# Designing a minibinder against calpastatin, mutation by mutation

Target, calpastatin from Gammaproteobacteria (possibly a single domain): MTTIDKSLFDDFIQAQDMIYPSVITELTQGHKRTHWMWFIFPQVKGLGHSVRARRFGIESLEQAKAYLQHEVLGARLIECAELLLLHPDKSALDIFGTPDNLKLQSSLTLFAFAAGNDCVFEQLLYQFYAGSYDISTMKMLKQLSG

Starting binder, 63 residues: SMPRLSKAQRKRAKATLRRAIAILDKILRRRVAKGNLNGQIIGTLTGAFREYQAILAMVKAQD

Predicted structure:
């Protein structure tokens, strides 16, 4: 893990620590009520242009793998993803609203590629998106590897 | 009390509830193993776990 990764990951942890019990409550209940999308379900950098999208953008597939291997951040992302499995009867739109339902697909695509086969992120892509990956994420990962 | 369910509905309800209980049990056991015992988080997860168990017991009582 590089020095840049450590600084970014410390920013993620600091943002999450303030609100993580509320995130667990909202995901367990199946209804997002507060603003935490950018740092709980991160996307690849370049998809959003807001201050938070730029601050919390994942810079490469290698960084997504490092995020998943992080003892705090990876565990939290997996836990949040597992709580979404509780709601097979709801759509991502029901749980997250717009545009966060689209951000979820982007985040799940990124971390499915980072984790590989047979992961919770693939399960959620099937549950909420008929197994479809976010094409914009795939294009951005190609550009960033470049 | 729960509405009366058919045998087929009870079977599907039990499967749904058992899957949700298993997910919550996995999450809770992992937190206990790590000593990660924030009271609000554990309270939320155990509350949901107990609620699903109570509903499962009600479905089984119609058998």
């Amino acid at each position: 893990m590089t020095t840049i990764d450590k600084s970014l990951f410390d920013d993620f942890i600091q943002a999450q620590d303030m609100i993580y019990p509320s995130v667990i409550t909202e995901l367990t209940q199946g209804h997002k009520r507060t603003h935490w999308m950018w740092f709980i379900f991160p996307q690849v950098k370049g998809l959003g242009h807001s201050v938070r999208a730029r601050r919390f953008g994942i810079e490469s597939l290698e960084q997504a793998k490092a995020y998943l291997q992080h003892e705090v951040l990876g565990a939290r992302l997996i836990e949040c993803a597992e709580l979404l499995l509780l709601h097979p009867d709801k759509s991502a739109l029901d749980i997250f609203g717009t545009p966060d339902n689209l951000k979820l697909q982007s985040s799940l695509t990124l971390f499915a590629f980072a984790a590989g086969n047979d992961c919770v992120f693939e399960q959620l892509l099937y549950q909420f998106y008929a197994g479809s990956y976010d094409i914009s994420t795939m294009k951005m990962l190609k550009q960033l590897s470049g | 009390s729960m509405p009366r369910l058919s045998k087929a509905q009870r079977k599907r309800a039990k499967a749904t509830l058992r899957r949700a209980i298993a997910i919550l049990d996995k999450i809770l056991r992992r937190r206990v193993a790590k000593g990660n015992l924030n009271g609000q988080i554990i309270g939320t997860l155990t509350g949901a776990f107990r609620e699903y168990q109570a509903i499962l017991a009600m479905v089984k009582a119609q058998d």

The site is a helical patch where the target presents Y20, P21, I24, T25 and T28 alongside E79, E82, L83, L85 and L86. Binder helix 1 lies against the latter group, and helix 2 against the former. All structures and binding outcomes here are computed, and none is measured.

## L45→M

The first variant is L45→M, and predicted affinity drops below that of the starting design. Both side chains reach from helix 2 to target I24, so the contacts don't explain the loss. Perhaps branched leucine fits more snugly than flexible methionine. The starting design remains the running best.

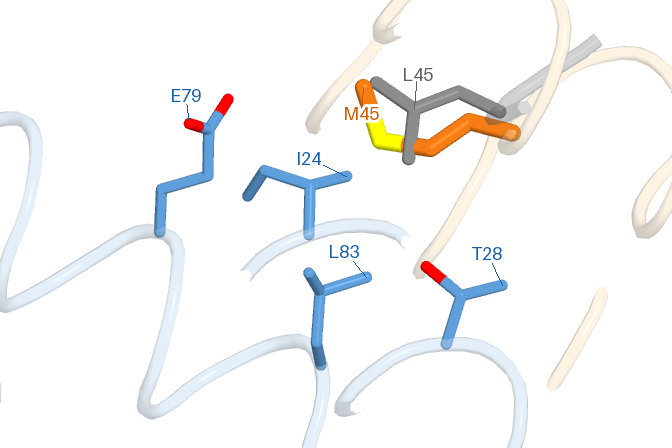
L45→M beside target I24, T28, E79 and L83, with the old side chain gray, the new one orange and the target's residues blue. Each close-up shows one of several predicted models, with close polar atoms joined by dashes; only those that persist from model to model count as bonds in the text.

## A20→M and I42→M

There is reason to expect that A20→M with I42→M strengthens binding. On helix 1, alanine only grazes target L86, while methionine rests against both L86 and P88. Position 42 on helix 2 has no lasting target contact either way.

Binder R19 loses its hydrogen bond to the backbone of target L85, and binder T44 packs less against target T25. The added nonpolar contact may outweigh that, though neither mutation is tested alone. Both carry forward.

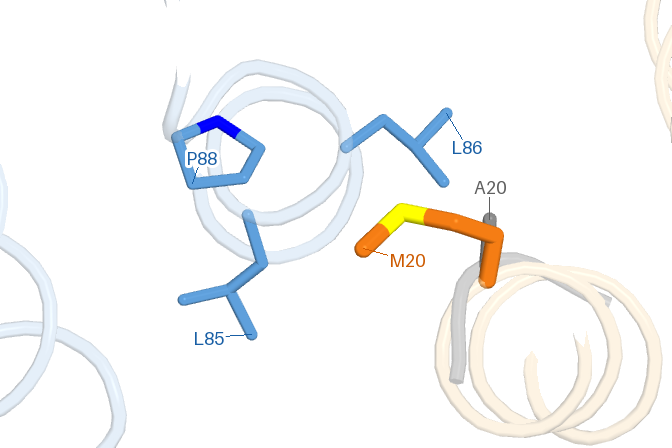
A20→M with target L85, L86 and P88.

## M20→K and M58→E

The M20→K, M58→E variant is predicted to bind far better. Lysine gives up target P88 but stays against L86 and hydrogen-bonds to its backbone. That suits a long nonpolar stem tipped with a hydrogen-bond donor. Position 58 on helix 2 stays off the interface, but could still contribute indirectly. This is the new running best.

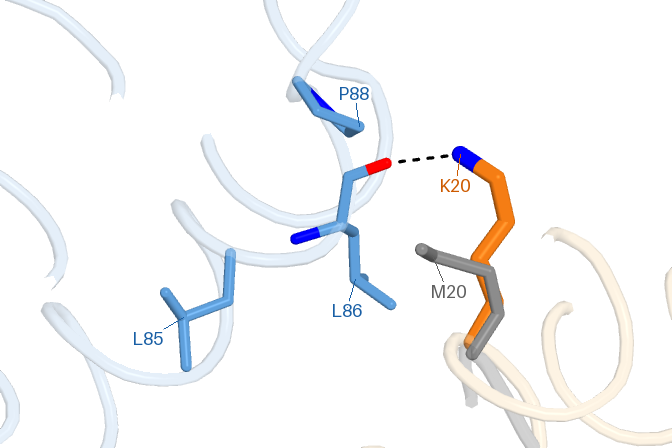
M20→K with target L85, L86 and P88.

## R31→P and N38→S

With R31→P and N38→S, predicted affinity falls sharply. Proline removes the salt bridge to target E79 and may distort helix 1, while loop position 38 only brushes target P21 before and after. Binder K26 gains packing against target E82, but T44 slips off target I24. Proline is the likelier cause, and neither mutation is kept.

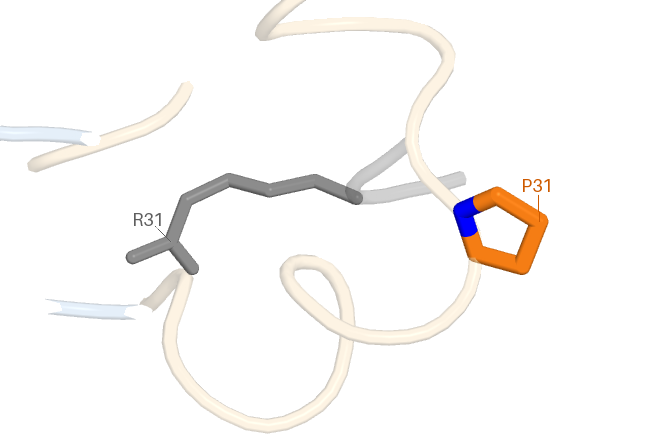
R31→P, with the old binder overlaid on the new pose and no target residue near enough to draw.

## I27→K and R31→F

Expect much weaker binding from I27→K with R31→F. The variant cannot be placed reliably on the target, so its contacts are unknown. In the running best, I27 nestles among target E79, E82 and L83, and R31 pairs with E79. Putting a charge in that nook while removing the neighboring salt bridge plausibly costs too much. The pair is dropped.

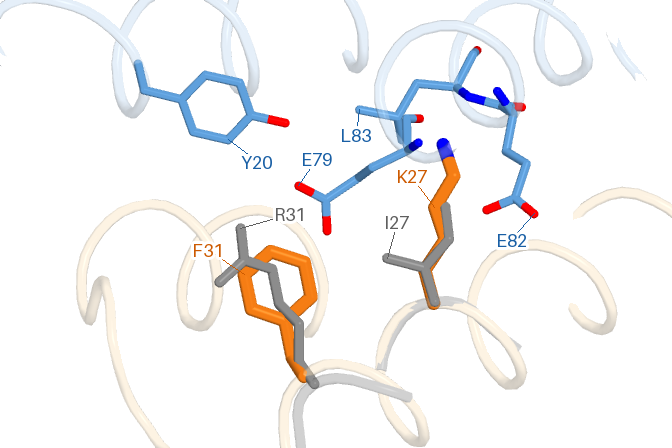
I27→K and R31→F overlaid on the earlier design's pose, near target Y20, E79, E82 and L83.

## T44→M and L45→M

The T44→M, L45→M variant binds far worse, going by the prediction. Threonine touches target I24, T25 and T28 and hydrogen-bonds to T25. Methionine loses that bond and the I24 contact, while M45 still meets I24. L45→M alone is already unfavorable in the starting design, so the loss may be shared. The running best stands.

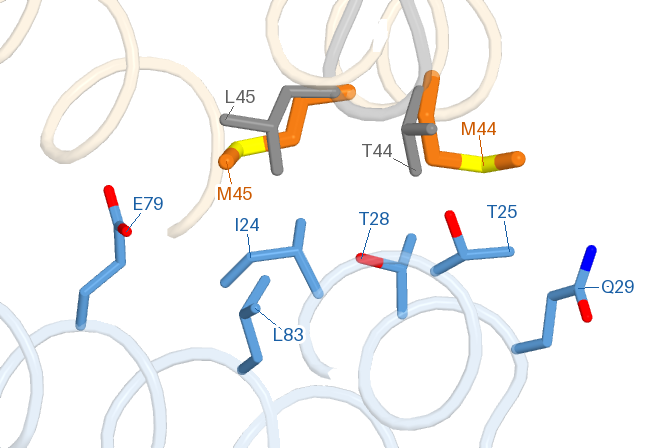
T44→M and L45→M among target I24, T25, T28 and L83.

## L24→E and A48→M

Next come L24→E and A48→M, and modelled affinity is much lower. No dependable binding arrangement emerges. Binder L24 normally lies against target L86, a poor partner for a carboxylate. A48 on helix 2 just reaches target T28, and methionine might crowd that spot. Both are discarded.

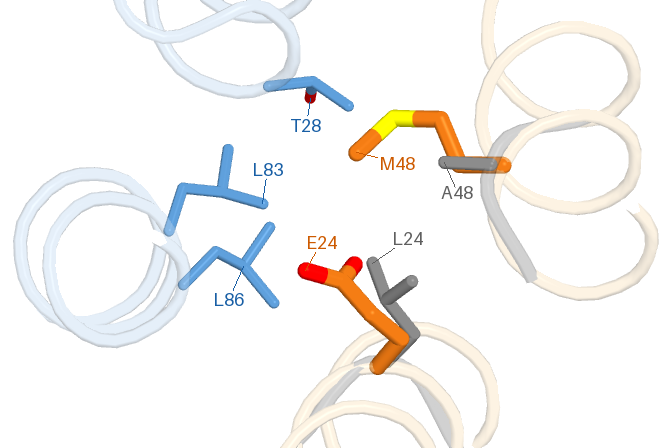
L24→E and A48→M overlaid on the earlier design's pose, near target T28, L83 and L86.

## I27→V and A48→E

There is reason to expect that I27→V with A48→E weakens binding greatly. The shorter valine keeps target E79 and E82 but no longer reaches L83. E48 now presses against target T28, possibly at the cost of partly burying a charge.

Elsewhere, binder L45 picks up target L83 and K26 leans on E82, while T44 loses target I24. This suggests a shifted, poorer fit, and the running best is unchanged.

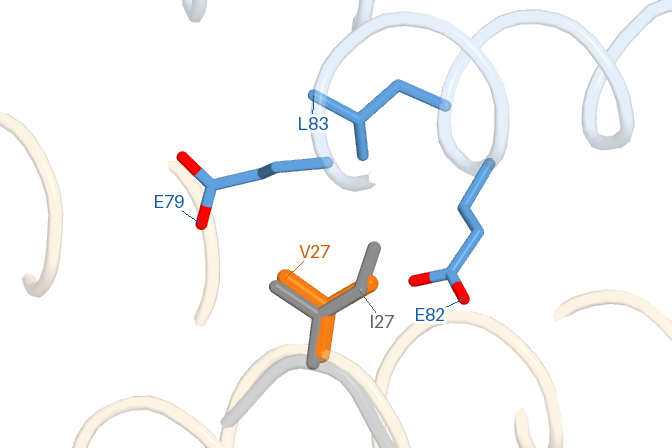
I27→V with target E79, E82 and L83.

## I23→T and I27→Y

The I23→T, I27→Y variant is a much weaker binder in the model. On helix 1, threonine retains target L86 but loses E82 and L85. Tyrosine stays against target E79 and E82 and hydrogen-bonds to E82, but loses L83.

Binder R30's salt bridge to target E82 also goes, while Q40 gains a hydrogen bond to target T25. The new polar bonds apparently cannot repay these losses, so neither mutation stays.

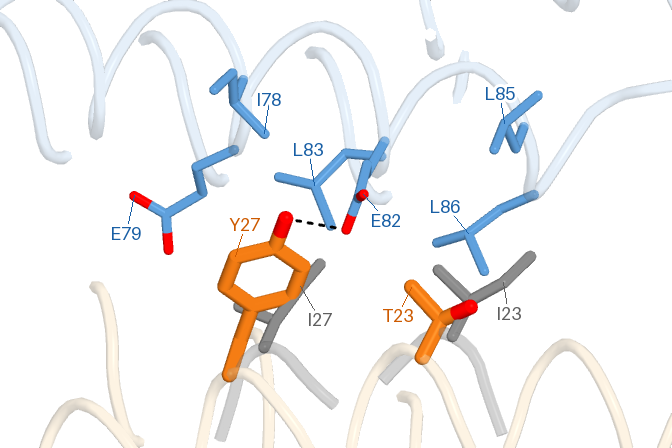
I27→Y and I23→T with target E79, E82, L83, L85 and L86.

## K34→Y and Y52→K

With K34→Y and Y52→K, predicted affinity holds about level. K34 on helix 1 skims target A75, and Y52 on helix 2 skims target L86. Neither replacement keeps a lasting contact, so these marginal touches seem to matter little. The pair is not adopted.

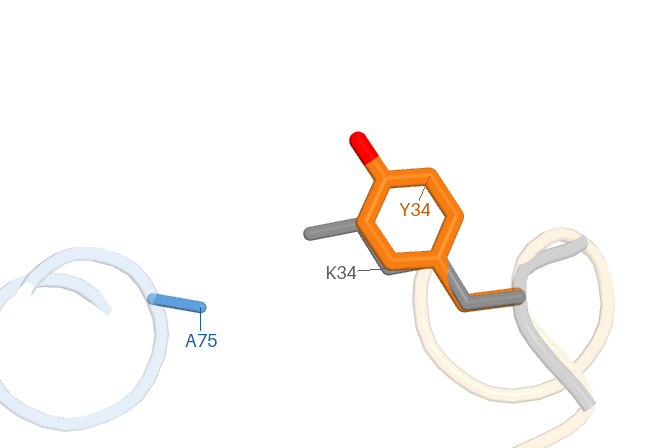
K34→Y near target A75.

## A13→R

A13→R is expected to strengthen binding. Neither residue at this helix 1 position makes a persistent target contact, so the interface offers no explanation. Long-range attraction to the acidic site is one possibility. This variant becomes the running best.

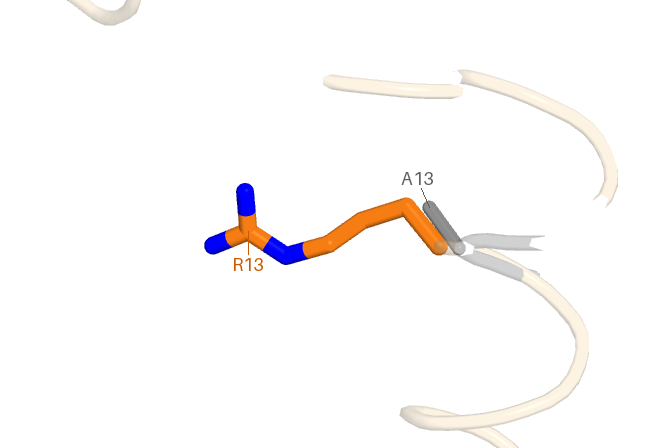
A13→R, with no target residue near enough to draw.

## R30→N

The R30→N variant binds about equally well, as far as the prediction goes. Asparagine gives up the salt bridge to target E82, while binder I23 and K26 gain packing against that glutamate. K26 also has its own salt bridge to E82, which may make arginine dispensable. With no gain, R30 stays.

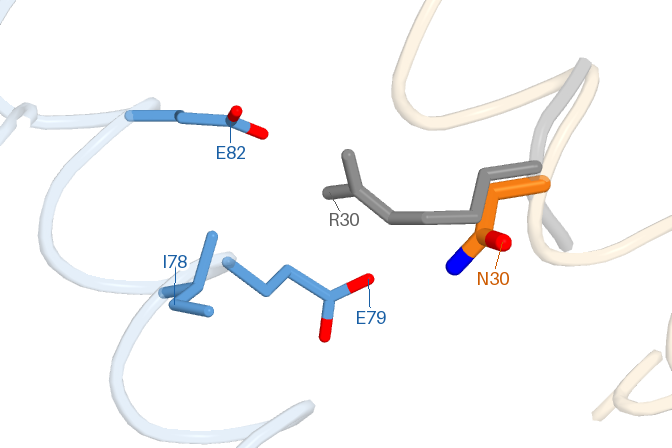
R30→N with target I78, E79 and E82.

## K20→V and L24→Y

For K20→V with L24→Y, computed affinity drops steeply. Valine still touches target L86, but its side chain cannot hydrogen-bond to the backbone. Tyrosine keeps L86 and extends to target T28.

Meanwhile, binder T44 loses its contacts with target I24 and T25, hydrogen bond included. The bulky ring may be pushing helix 2 away, though the two effects cannot be separated. Both mutations are dropped.

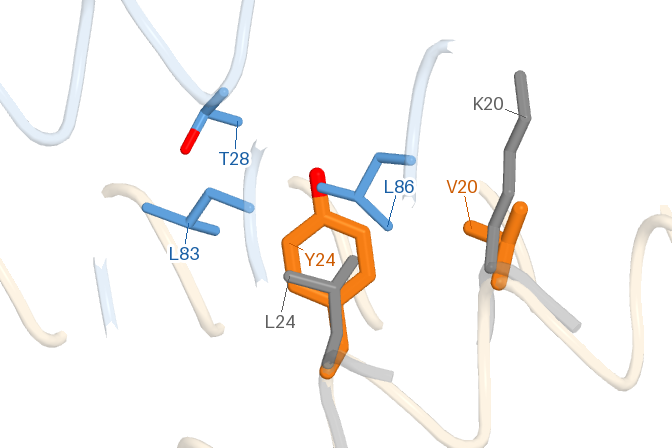
L24→Y and K20→V with target T28, L83 and L86.

## Y52→F

Y52→F should leave predicted binding neither stronger nor weaker. Tyrosine lightly brushes target T28 and L86, and phenylalanine brushes only L86. The hydroxyl appears to add little at this edge of the site. The running best keeps Y52.

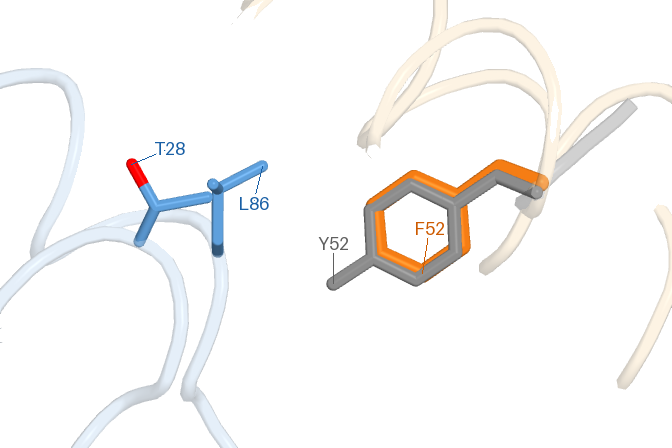
Y52→F with target T28 and L86.

## I23→Y and I41→T

The I23→Y, I41→T variant is predicted to bind far worse, and its placement on the target is uncertain. In the running best, I23 sits against target L85 and L86, while I41 on helix 2 covers target Y20, P21 and I24. A bulky ring at 23 and a smaller polar residue at 41 could loosen both helices at once. Neither is kept.

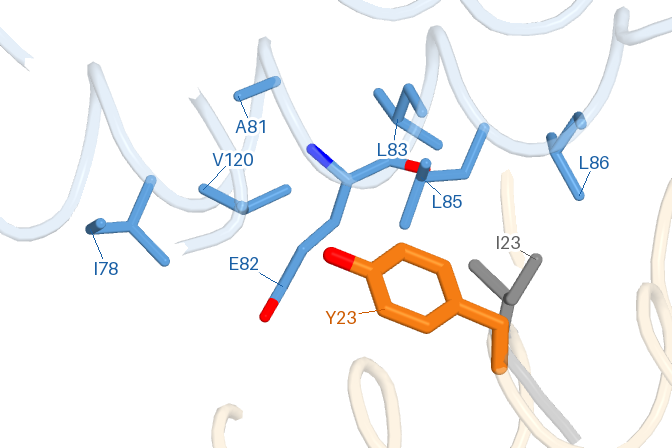
I23→Y overlaid on the earlier design's pose, near target E82, L83, L85 and L86.

## K20→E and I23→F

With K20→E and I23→F, predicted affinity is much reduced, and no trustworthy complex results. Glutamate cannot donate lysine's hydrogen bond to the backbone of target L86, and phenylalanine may be too large for isoleucine's place against L85 and L86. The running best stands.

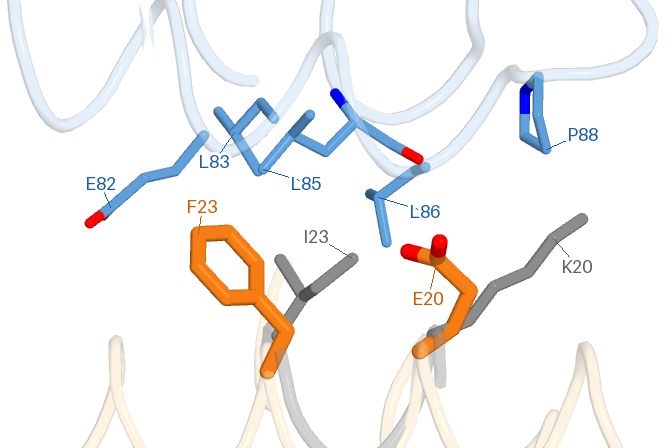
I23→F and K20→E overlaid on the earlier design's pose, near target L85, L86 and P88.

## The overall best design

Final binder: SMPRLSKAQRKRRKATLRRKIAILDKILRRRVAKGNLNGQIMGTLTGAFREYQAILAEVKAQD

It differs from the start by A13→R, A20→K, I42→M and M58→E. It is predicted to bind far better, with a confidently modelled interface. Of these changes, only K20 makes steady contact with the target.

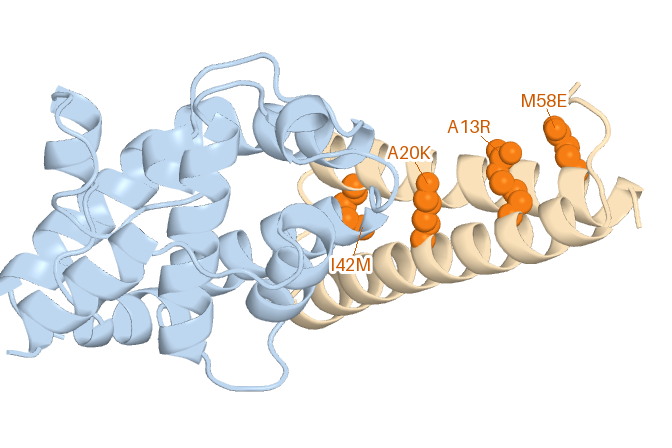
The final complex, with the target pale blue, the binder pale orange and side chains that differ from the start as orange spheres.

## What this target wants

The predictions favor branched, nonpolar side chains at the core. Binder I23, L24 and I27 cover target L83, L85 and L86, while I41 and L45 cover the patch around target I24. Small, polar T44 suits target T25, with Q40 resting on target P21 nearby.

Around that core, the models favor a long hydrogen-bond donor such as lysine at binder position 20, and positive charges such as K26 and R31 facing target E82 and E79. Arginine at 13 is also favored, for unclear reasons. Binder positions 30, 34 and 52 look tolerant.

The predictions argue against aromatic or charged residues at 23, 24 and 27, smaller residues at 23, 27 and 41, methionine at 44 or 45, larger residues at 48 and proline at 31. Most of those warnings come from paired mutations, so they are less certain for any single position.